# Antibody Fv design against a Chloroflexota response regulator

The target is a response regulator from Chloroflexota: MADAIMIVDDDRDFRTTLHEISQDEGWGVVSTEDGYQAIQLASMSPFDLVFMDIRMPGIDGVETFLKIKETLPECMVVMMTGHADQSLIKKALREGAITCLRKPVSIEQVLEIASKALPQR

The starting Fv, numbered sequentially along each chain: VH: EVQLQQSGPELVRPGASMKISCKASGYSLFFQYSNWVKQSHGKNLEWIGLIHFRAGLKSYNQKFKGKATLTVDKSSSTAYMELLSLTSEDSAVYYCARFWQIVFFDDPDQYWGQGTTLTVSS VL: QAVVTQESALTTSPGETVTLTCRSSTGAVTDGNPVNWVQEKPDHLFTGLIGGTSKRFPGVPARFSGSLIGDKAALTITGAQTEDEAIYFCALAPVLHPVFGGGTKLTVL

This is the structural model for those sequences.
Amino acid sequence: MADAIMIVDDDRDFRTTLHEISQDEGWGVVSTEDGYQAIQLASMSPFDLVFMDIRMPGIDGVETFLKIKETLPECMVVMMTGHADQSLIKKALREGAITCLRKPVSIEQVLEIASKALPQR
Amino acid sequence: EVQLQQSGPELVRPGASMKISCKASGYSLFFQYSNWVKQSHGKNLEWIGLIHFRAGLKSYNQKFKGKATLTVDKSSSTAYMELLSLTSEDSAVYYCARFWQIVFFDDPDQYWGQGTTLTVSS
Amino acid sequence: QAVVTQESALTTSPGETVTLTCRSSTGAVTDGNPVNWVQEKPDHLFTGLIGGTSKRFPGVPARFSGSLIGDKAALTITGAQTEDEAIYFCALAPVLHPVFGGGTKLTVL
């Protein structure tokens, strides 16, 4: 199967743990800490699901989401945040993000969403 | 306060298609998913799917793919569900709802339409 | 896919405390997979009660509370009233493709 999940978060331990668990589940996973790289990756591979940190250095997660949506309009996006930035959260939801999760995001939450968003394999 | 007004009850023949409407007042569909739920035998609830009014993103319960089609009309603040190739098993009450909000905001709401009874006669 | 199990029926009296439970076939209900509770009254009147396992929606009377008890989610009605006679559904995994329980018919006599 092609890569199905992209993780955009600057927390290396979270990315590594989710990457390993997702591979054990048989899902294709790509991760990055950089919103610009996330946009580039989305132009090269069809992802079904993105977990996106809302605040990142440079381009924020909402701007990143909007750019990804231009190339992957059917991609499901889940925002993640540790801050109560209501304006960014509202904008993400208005533009089609499925939900916004409070960090720290548990591995159980990620696996539950992925199992429902992805085709069985 | 948000209100969801659904179209009235329908009696249809097997093999037909029909479309249920759900008009929203008192809230903006631009921030919300419209959900659809089937209630069989006056009790059992099954989620059918959801549609994002502004972005057009849809997601369906696998059981209802090919049976249900979700659309929206932003100009009338109305969501639609079309049911295809009706059989007696489709006889049920159908609801639109706004629920299952993000867990981060402290101001989640949950609203249900009044239901639309569908009877598929032989 | 998960199967969500609820008591089919419970009977209580005005003023009593009653607890309804919600169990998942896939394991214990935890904070990582929150549960919503909804009430159905005659003529298909659905009213949301609890989201995120324990948070009352606006306008819901304080006698309704949600919690985790052991490996289940629970809806507790403290001081039940006759108007609480209804069917109560829990819904597991409310973000995408929620799974509803079979509903508990509460009778208040």

All structures and binding outcomes here are computed predictions, untested by experiment.

## Heavy-chain L to S at position 29 and F to I at position 53

Relative to the starting design, our first reference, these edits make the Fv a better predicted binder. In CDR-H1, L29 has no steady contact, whereas S29 rests against target K90, a reasonable neighbour for a small polar residue. Position 53, in CDR-H2, makes no steady contact either way. Neither edit can take sole credit, and both carry forward.

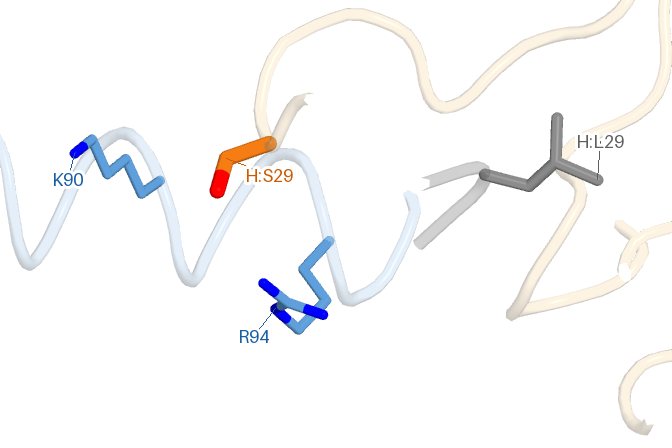
Heavy-chain L to S at position 29 near target K90 and R94, with the old binder overlaid on the new pose, the old side chain gray, the new one orange and target residues blue. Each close-up shows one of several predicted models, with close polar atoms joined by dashes; the text follows the consensus of the predictions, so the two can differ.

## Light-chain V to L at position 95

Introducing this CDR-L3 edit is predicted to raise binding greatly. Valine packs against target T99, and leucine reaches target L101 as well, so the longer hydrophobic side chain probably covers this strand's surface better. Heavy-chain F30 and R54 and light-chain L96 also gain packing, against target R94, G96 and E112 respectively. This candidate becomes the reference.

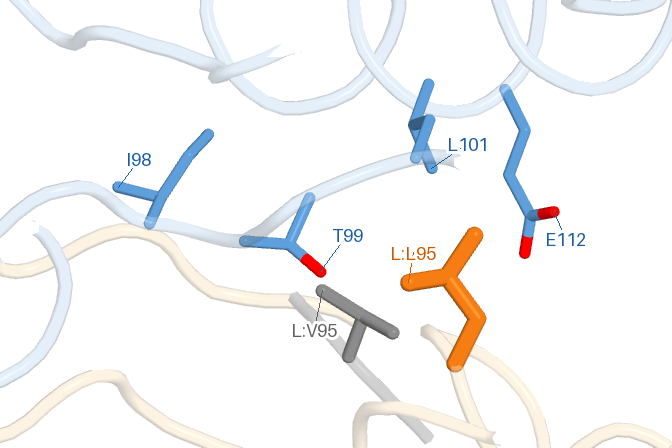
Light-chain V to L at position 95, with target I98, T99, L101 and E112.

## Heavy-chain Y to F at position 33 and G to D at position 56

This pair seems to hurt predicted binding. Y33, in CDR-H1, packs against target I98 and hydrogen-bonds to its backbone. Phenylalanine lacks the hydroxyl and only grazes target I98 and T99. D56 remains peripheral, while heavy-chain H52 and R54 lose contacts around target E95 and G96. The missing hydroxyl is a plausible cause, though either edit could contribute. The reference stands.

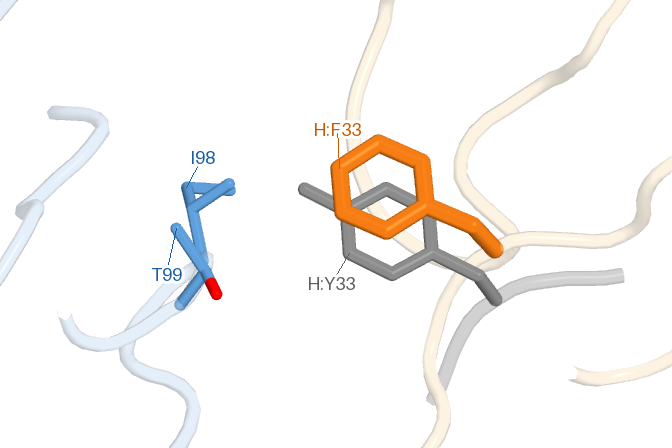
Heavy-chain Y to F at position 33, with target I98 and T99.

## Heavy-chain Y to V at position 33

Compared with the reference, this edit gives a far poorer predicted binder. The candidate cannot be placed reliably on the target, so there are no new contacts to read. Valine has neither tyrosine's reach nor its hydroxyl, and presumably cannot replace the packing and hydrogen bond at target I98. Y33 stays.

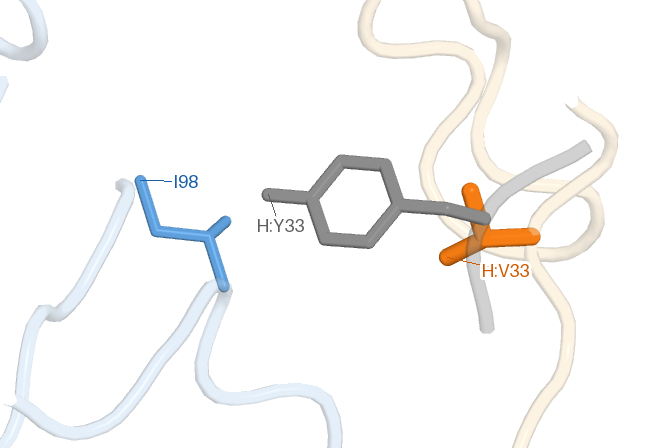
Heavy-chain Y to V at position 33, overlaid on the earlier pose beside target I98.

## Heavy-chain S to E at position 59 and Q to Y at position 101

Introducing these edits is expected to lower binding sharply, and no dependable pose emerges. In the reference, S59 of CDR-H2 lies against target K116, and Q101 of CDR-H3 has no steady contact. Glutamate might appear a natural partner for lysine, but both edits add bulk, and we cannot tell which does the damage. Both are dropped.

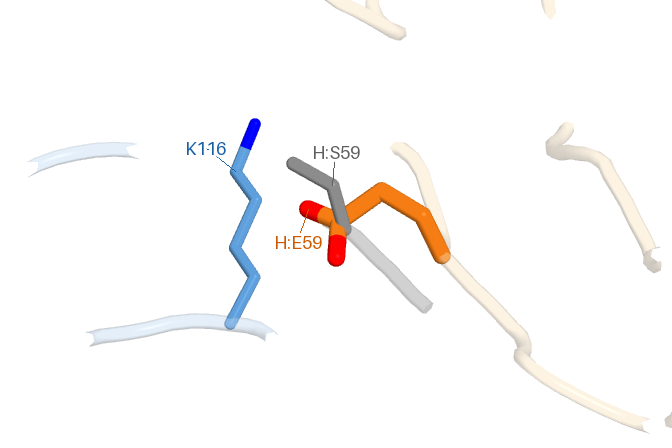
Heavy-chain S to E at position 59, with target K116.

## Heavy-chain D to P at position 106

This CDR-H3 edit appears to weaken binding in the model. D106 packs against target Q86 and hydrogen-bonds to it through the binder's backbone, whereas proline touches target K90 instead. Proline has no backbone NH and restricts loop shape, which may explain why heavy-chain F104 also loses its bond to target Q86 and its packing on target I89. We keep D106.

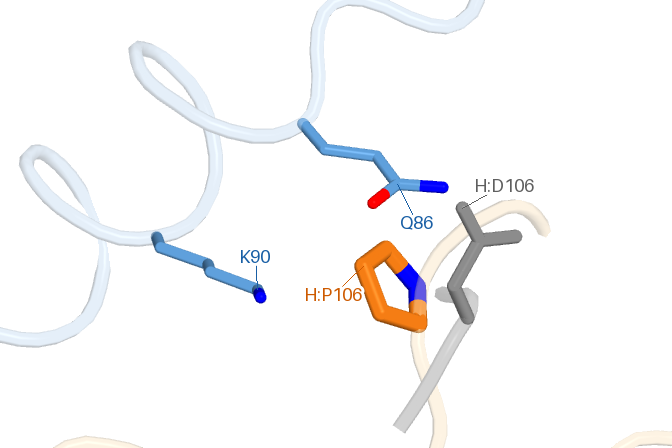
Heavy-chain D to P at position 106, with target Q86 and K90.

## Heavy-chain S to G at position 29 and G to A at position 56

Against the reference, this pair yields a poorer predicted binder. S29 packs against target R94 in the current pose, and glycine hardly reaches it. Position 56 only brushes target M76 either way, but heavy-chain R54 loses a hydrogen bond to the backbone of target E95. Exchanging glycines could alter either loop, so the cause is unresolved. Neither edit is kept.

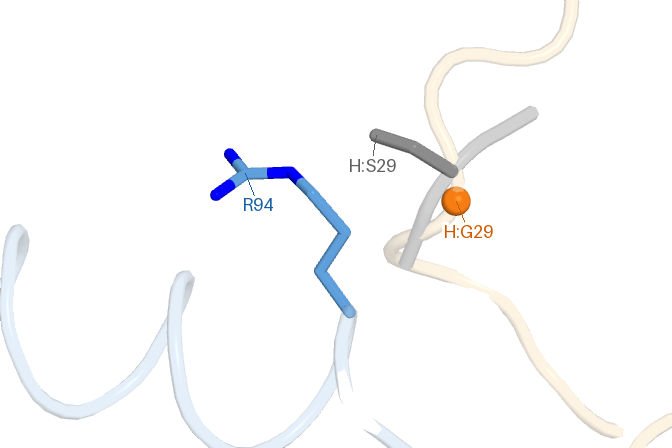
Heavy-chain S to G at position 29, with target R94.

## Heavy-chain D to N at position 107 and light-chain L to A at position 95

Making these edits is predicted to reduce binding severely, leaving no trustworthy pose. Asparagine removes the charge with which D107, in CDR-H3, forms a salt bridge to target K90. Alanine removes most of the side chain that covers target T99 and L101. The advantage of leucine over valine makes position 95 a suspect, but this candidate cannot apportion the loss. The reference is unchanged.

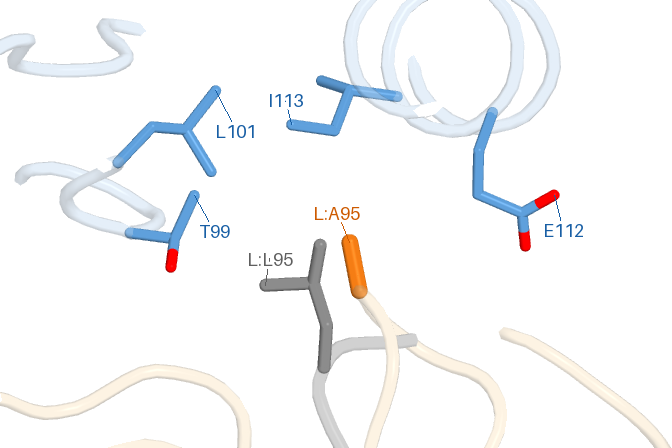
Light-chain L to A at position 95, with target T99, L101, E112 and I113.

## Heavy-chain F to L at position 105

This CDR-H3 edit seems to help predicted binding. Phenylalanine packs against target I89 and K90, while leucine keeps only I89, and heavy-chain I102 loses contact with target C100. These losses do not explain the gain, although a smaller aliphatic side chain may sit more comfortably against this helix. The candidate is the new reference.

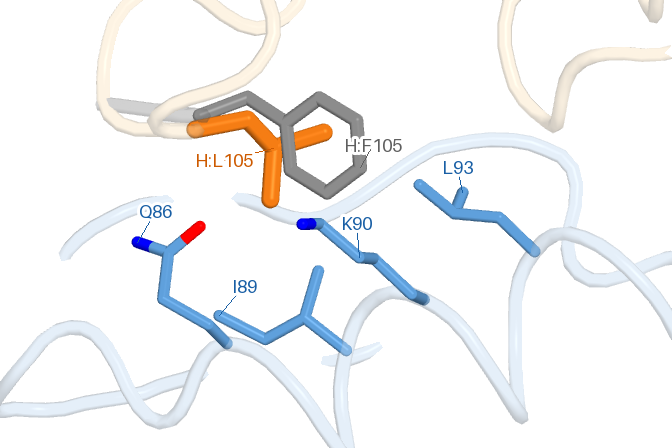
Heavy-chain F to L at position 105, with target Q86, I89, K90 and L93.

## Heavy-chain D to E at position 106

Relative to the reference, this edit gives a roughly equivalent predicted binder. Glutamate preserves the packing and backbone hydrogen bond at target Q86. It loses the salt bridge D106 now makes with target K90, and light-chain L96 loses its bond to target E112. Taken with the proline result, this suggests that the backbone at 106 matters more than its salt bridge. D106 remains.

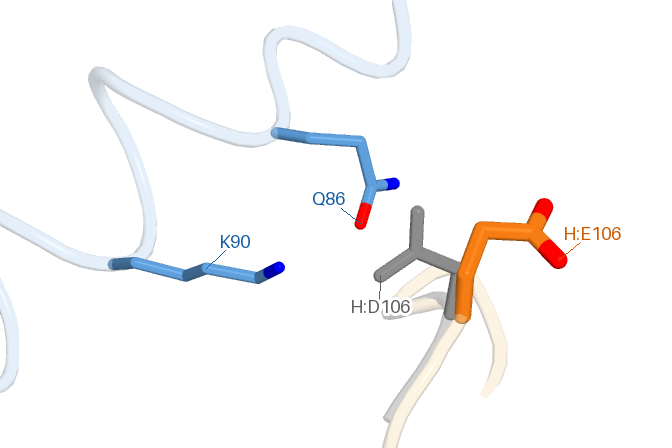
Heavy-chain D to E at position 106, with target Q86 and K90.

## Heavy-chain K to T at position 58

Introducing this CDR-H2 edit lowers predicted binding. Both lysine and threonine make only glancing contact with target K116, so the contacts offer no explanation. A β-branched residue might shift the neighbouring heavy-chain L57 and S59, but that is conjecture. K58 is retained.

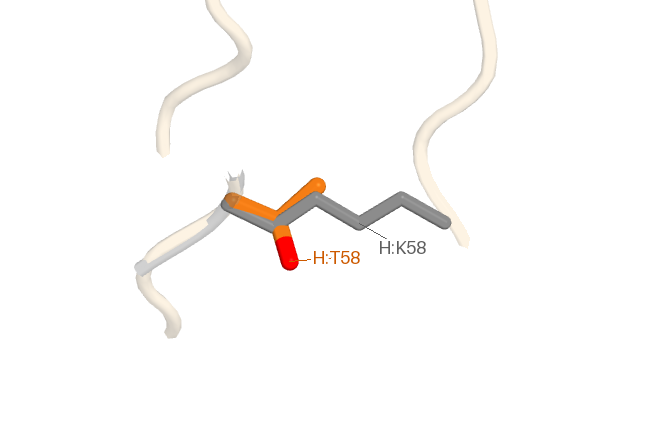
Heavy-chain K to T at position 58, with no target residue close enough to draw.

## Heavy-chain Q to G at position 101

This edit appears to hurt predicted binding badly. Neither residue touches the target steadily, yet heavy-chain D106 loses its salt bridge to target K90, and heavy-chain I102 and light-chain L95 both leave target T99, with L95 gaining target Q109. Q101 may support the shape of CDR-H3, a role that would also fit the earlier candidate containing tyrosine here. The reference holds.

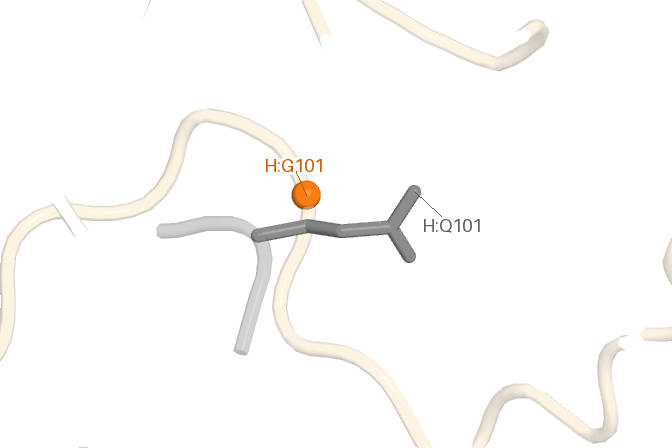
Heavy-chain Q to G at position 101, with no target residue near enough to show.

## Heavy-chain S to W at position 59

Compared with the reference, this edit makes a much poorer predicted binder. Serine touches only target K116, while tryptophan also reaches target M76, I98 and I113. Its neighbours rearrange, however: heavy-chain L57 trades target K116 for I98, and light-chain L95 trades target T99 for Q109. The large ring probably displaces a better arrangement, so more contact need not mean a better fit. S59 stays.

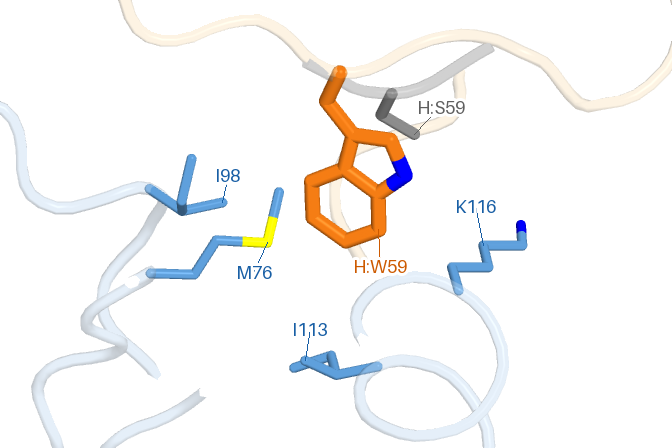
Heavy-chain S to W at position 59, with the old binder overlaid on the new pose beside target M76, I98, I113 and K116.

## Heavy-chain K to T at position 58 and D to E at position 106

Combining these edits is expected to lower binding. T58 again just skims target K116, and E106 holds target Q86 without bridging to K90. New polar contacts from heavy-chain Q32 and K74, to target R94 and E74, do not compensate. Since E106 alone is about neutral and T58 alone is unfavorable, threonine is the likelier cause. The pair is discarded.

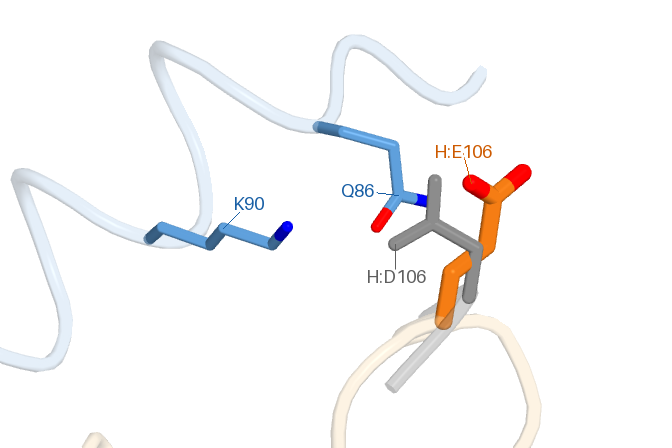
Heavy-chain D to E at position 106, with target Q86 and K90.

## Light-chain L to S at position 96

This CDR-L3 edit seems very damaging to predicted binding, and the candidate finds no reliable pose. L96 packs against target E112 and K116 and makes a backbone hydrogen bond to E112. Serine could still form that bond in principle, so the likelier loss is leucine's nonpolar bulk against the carbon stems of these charged residues. We keep L96.

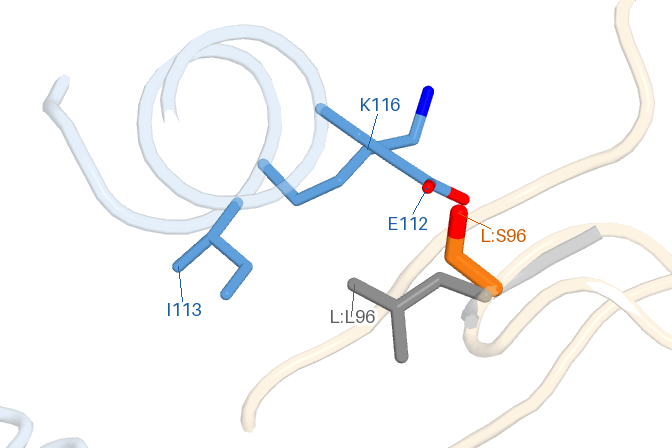
Light-chain L to S at position 96, overlaid on the earlier pose with target E112, I113 and K116.

## Heavy-chain R to K at position 54

Relative to the reference, this CDR-H2 edit leaves predicted binding about the same. Arginine hydrogen-bonds to the backbone of target R94 and packs against target E95 and G96, but lies close to the like-charged target K69. Lysine keeps only the G96 contact, so relief from repulsion may offset the lost interactions. R54 remains.

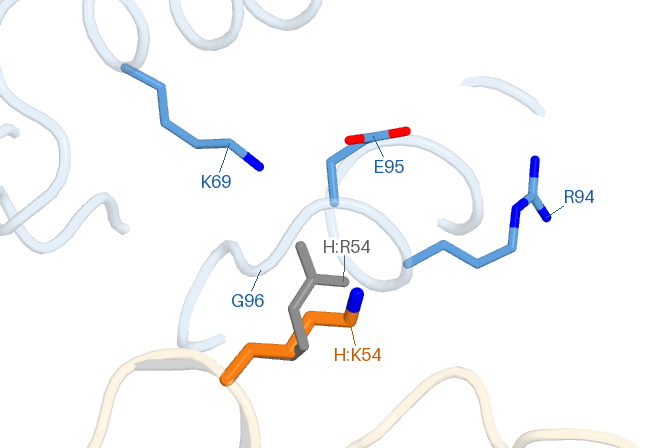
Heavy-chain R to K at position 54, with target K69, R94, E95 and G96.

## Heavy-chain Y to D at position 33

Introducing this edit is predicted to weaken binding. Aspartate makes no steady contact, giving up both the packing and the hydrogen bond at target I98. Heavy-chain L57 picks up I98, but light-chain L95 and L96 lose interactions with target T99 and E112. With the phenylalanine and valine candidates, this suggests that the site needs both tyrosine's reach and its hydroxyl. The reference stands.

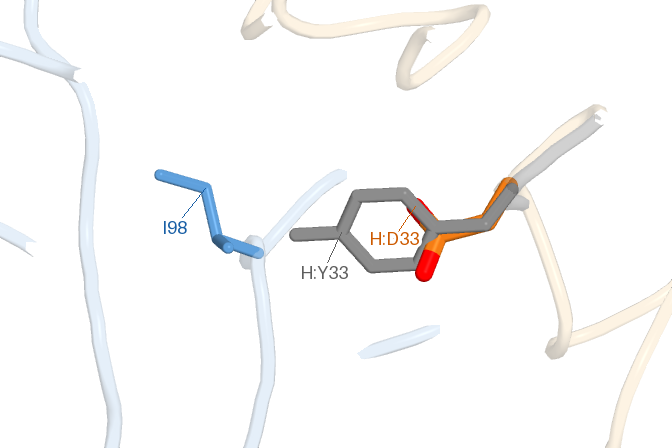
Heavy-chain Y to D at position 33, with target I98.

## The resulting design

The best design carries heavy-chain L to S at position 29, F to I at position 53 and F to L at position 105, plus light-chain V to L at position 95. It is predicted to bind far better than the start, with a confidently modelled interface.

Its sequence is: VH: EVQLQQSGPELVRPGASMKISCKASGYSSFFQYSNWVKQSHGKNLEWIGLIHIRAGLKSYNQKFKGKATLTVDKSSSTAYMELLSLTSEDSAVYYCARFWQIVFLDDPDQYWGQGTTLTVSS VL: QAVVTQESALTTSPGETVTLTCRSSTGAVTDGNPVNWVQEKPDHLFTGLIGGTSKRFPGVPARFSGSLIGDKAALTITGAQTEDEAIYFCALAPLLHPVFGGGTKLTVL

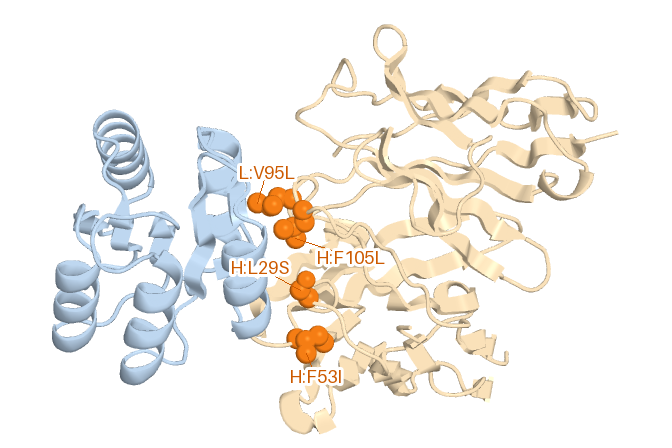
The whole final complex, with the target pale blue, the binder pale orange and side chains that differ from the start as orange spheres.

## What this target wants from a binder

The predictions favor hydrophobic side chains of the appropriate size. Leucine suits light-chain position 95, against target T99, L101 and I113, and position 96, against target E112 and K116. In the heavy chain, leucine is preferred to phenylalanine at 105, against target I89. Heavy-chain I102 and F104 pack on the target's helix and strand surfaces, though neither is varied here.

Among polar contacts, the predictions favor heavy-chain Y33 bonding to the backbone of target I98, and aspartate or glutamate at heavy-chain 106 with its backbone bonding to target Q86. Heavy-chain D107 pairs with target K90, but its contribution is not isolated. Arginine and lysine serve about equally at heavy-chain 54.

They disfavor shrinking light-chain 95 or 96, replacing heavy-chain Y33, adding bulk at heavy-chain 59 and placing proline at heavy-chain 106. They also favor keeping heavy-chain K58 and Q101, which appear to matter despite little or no direct contact with the target.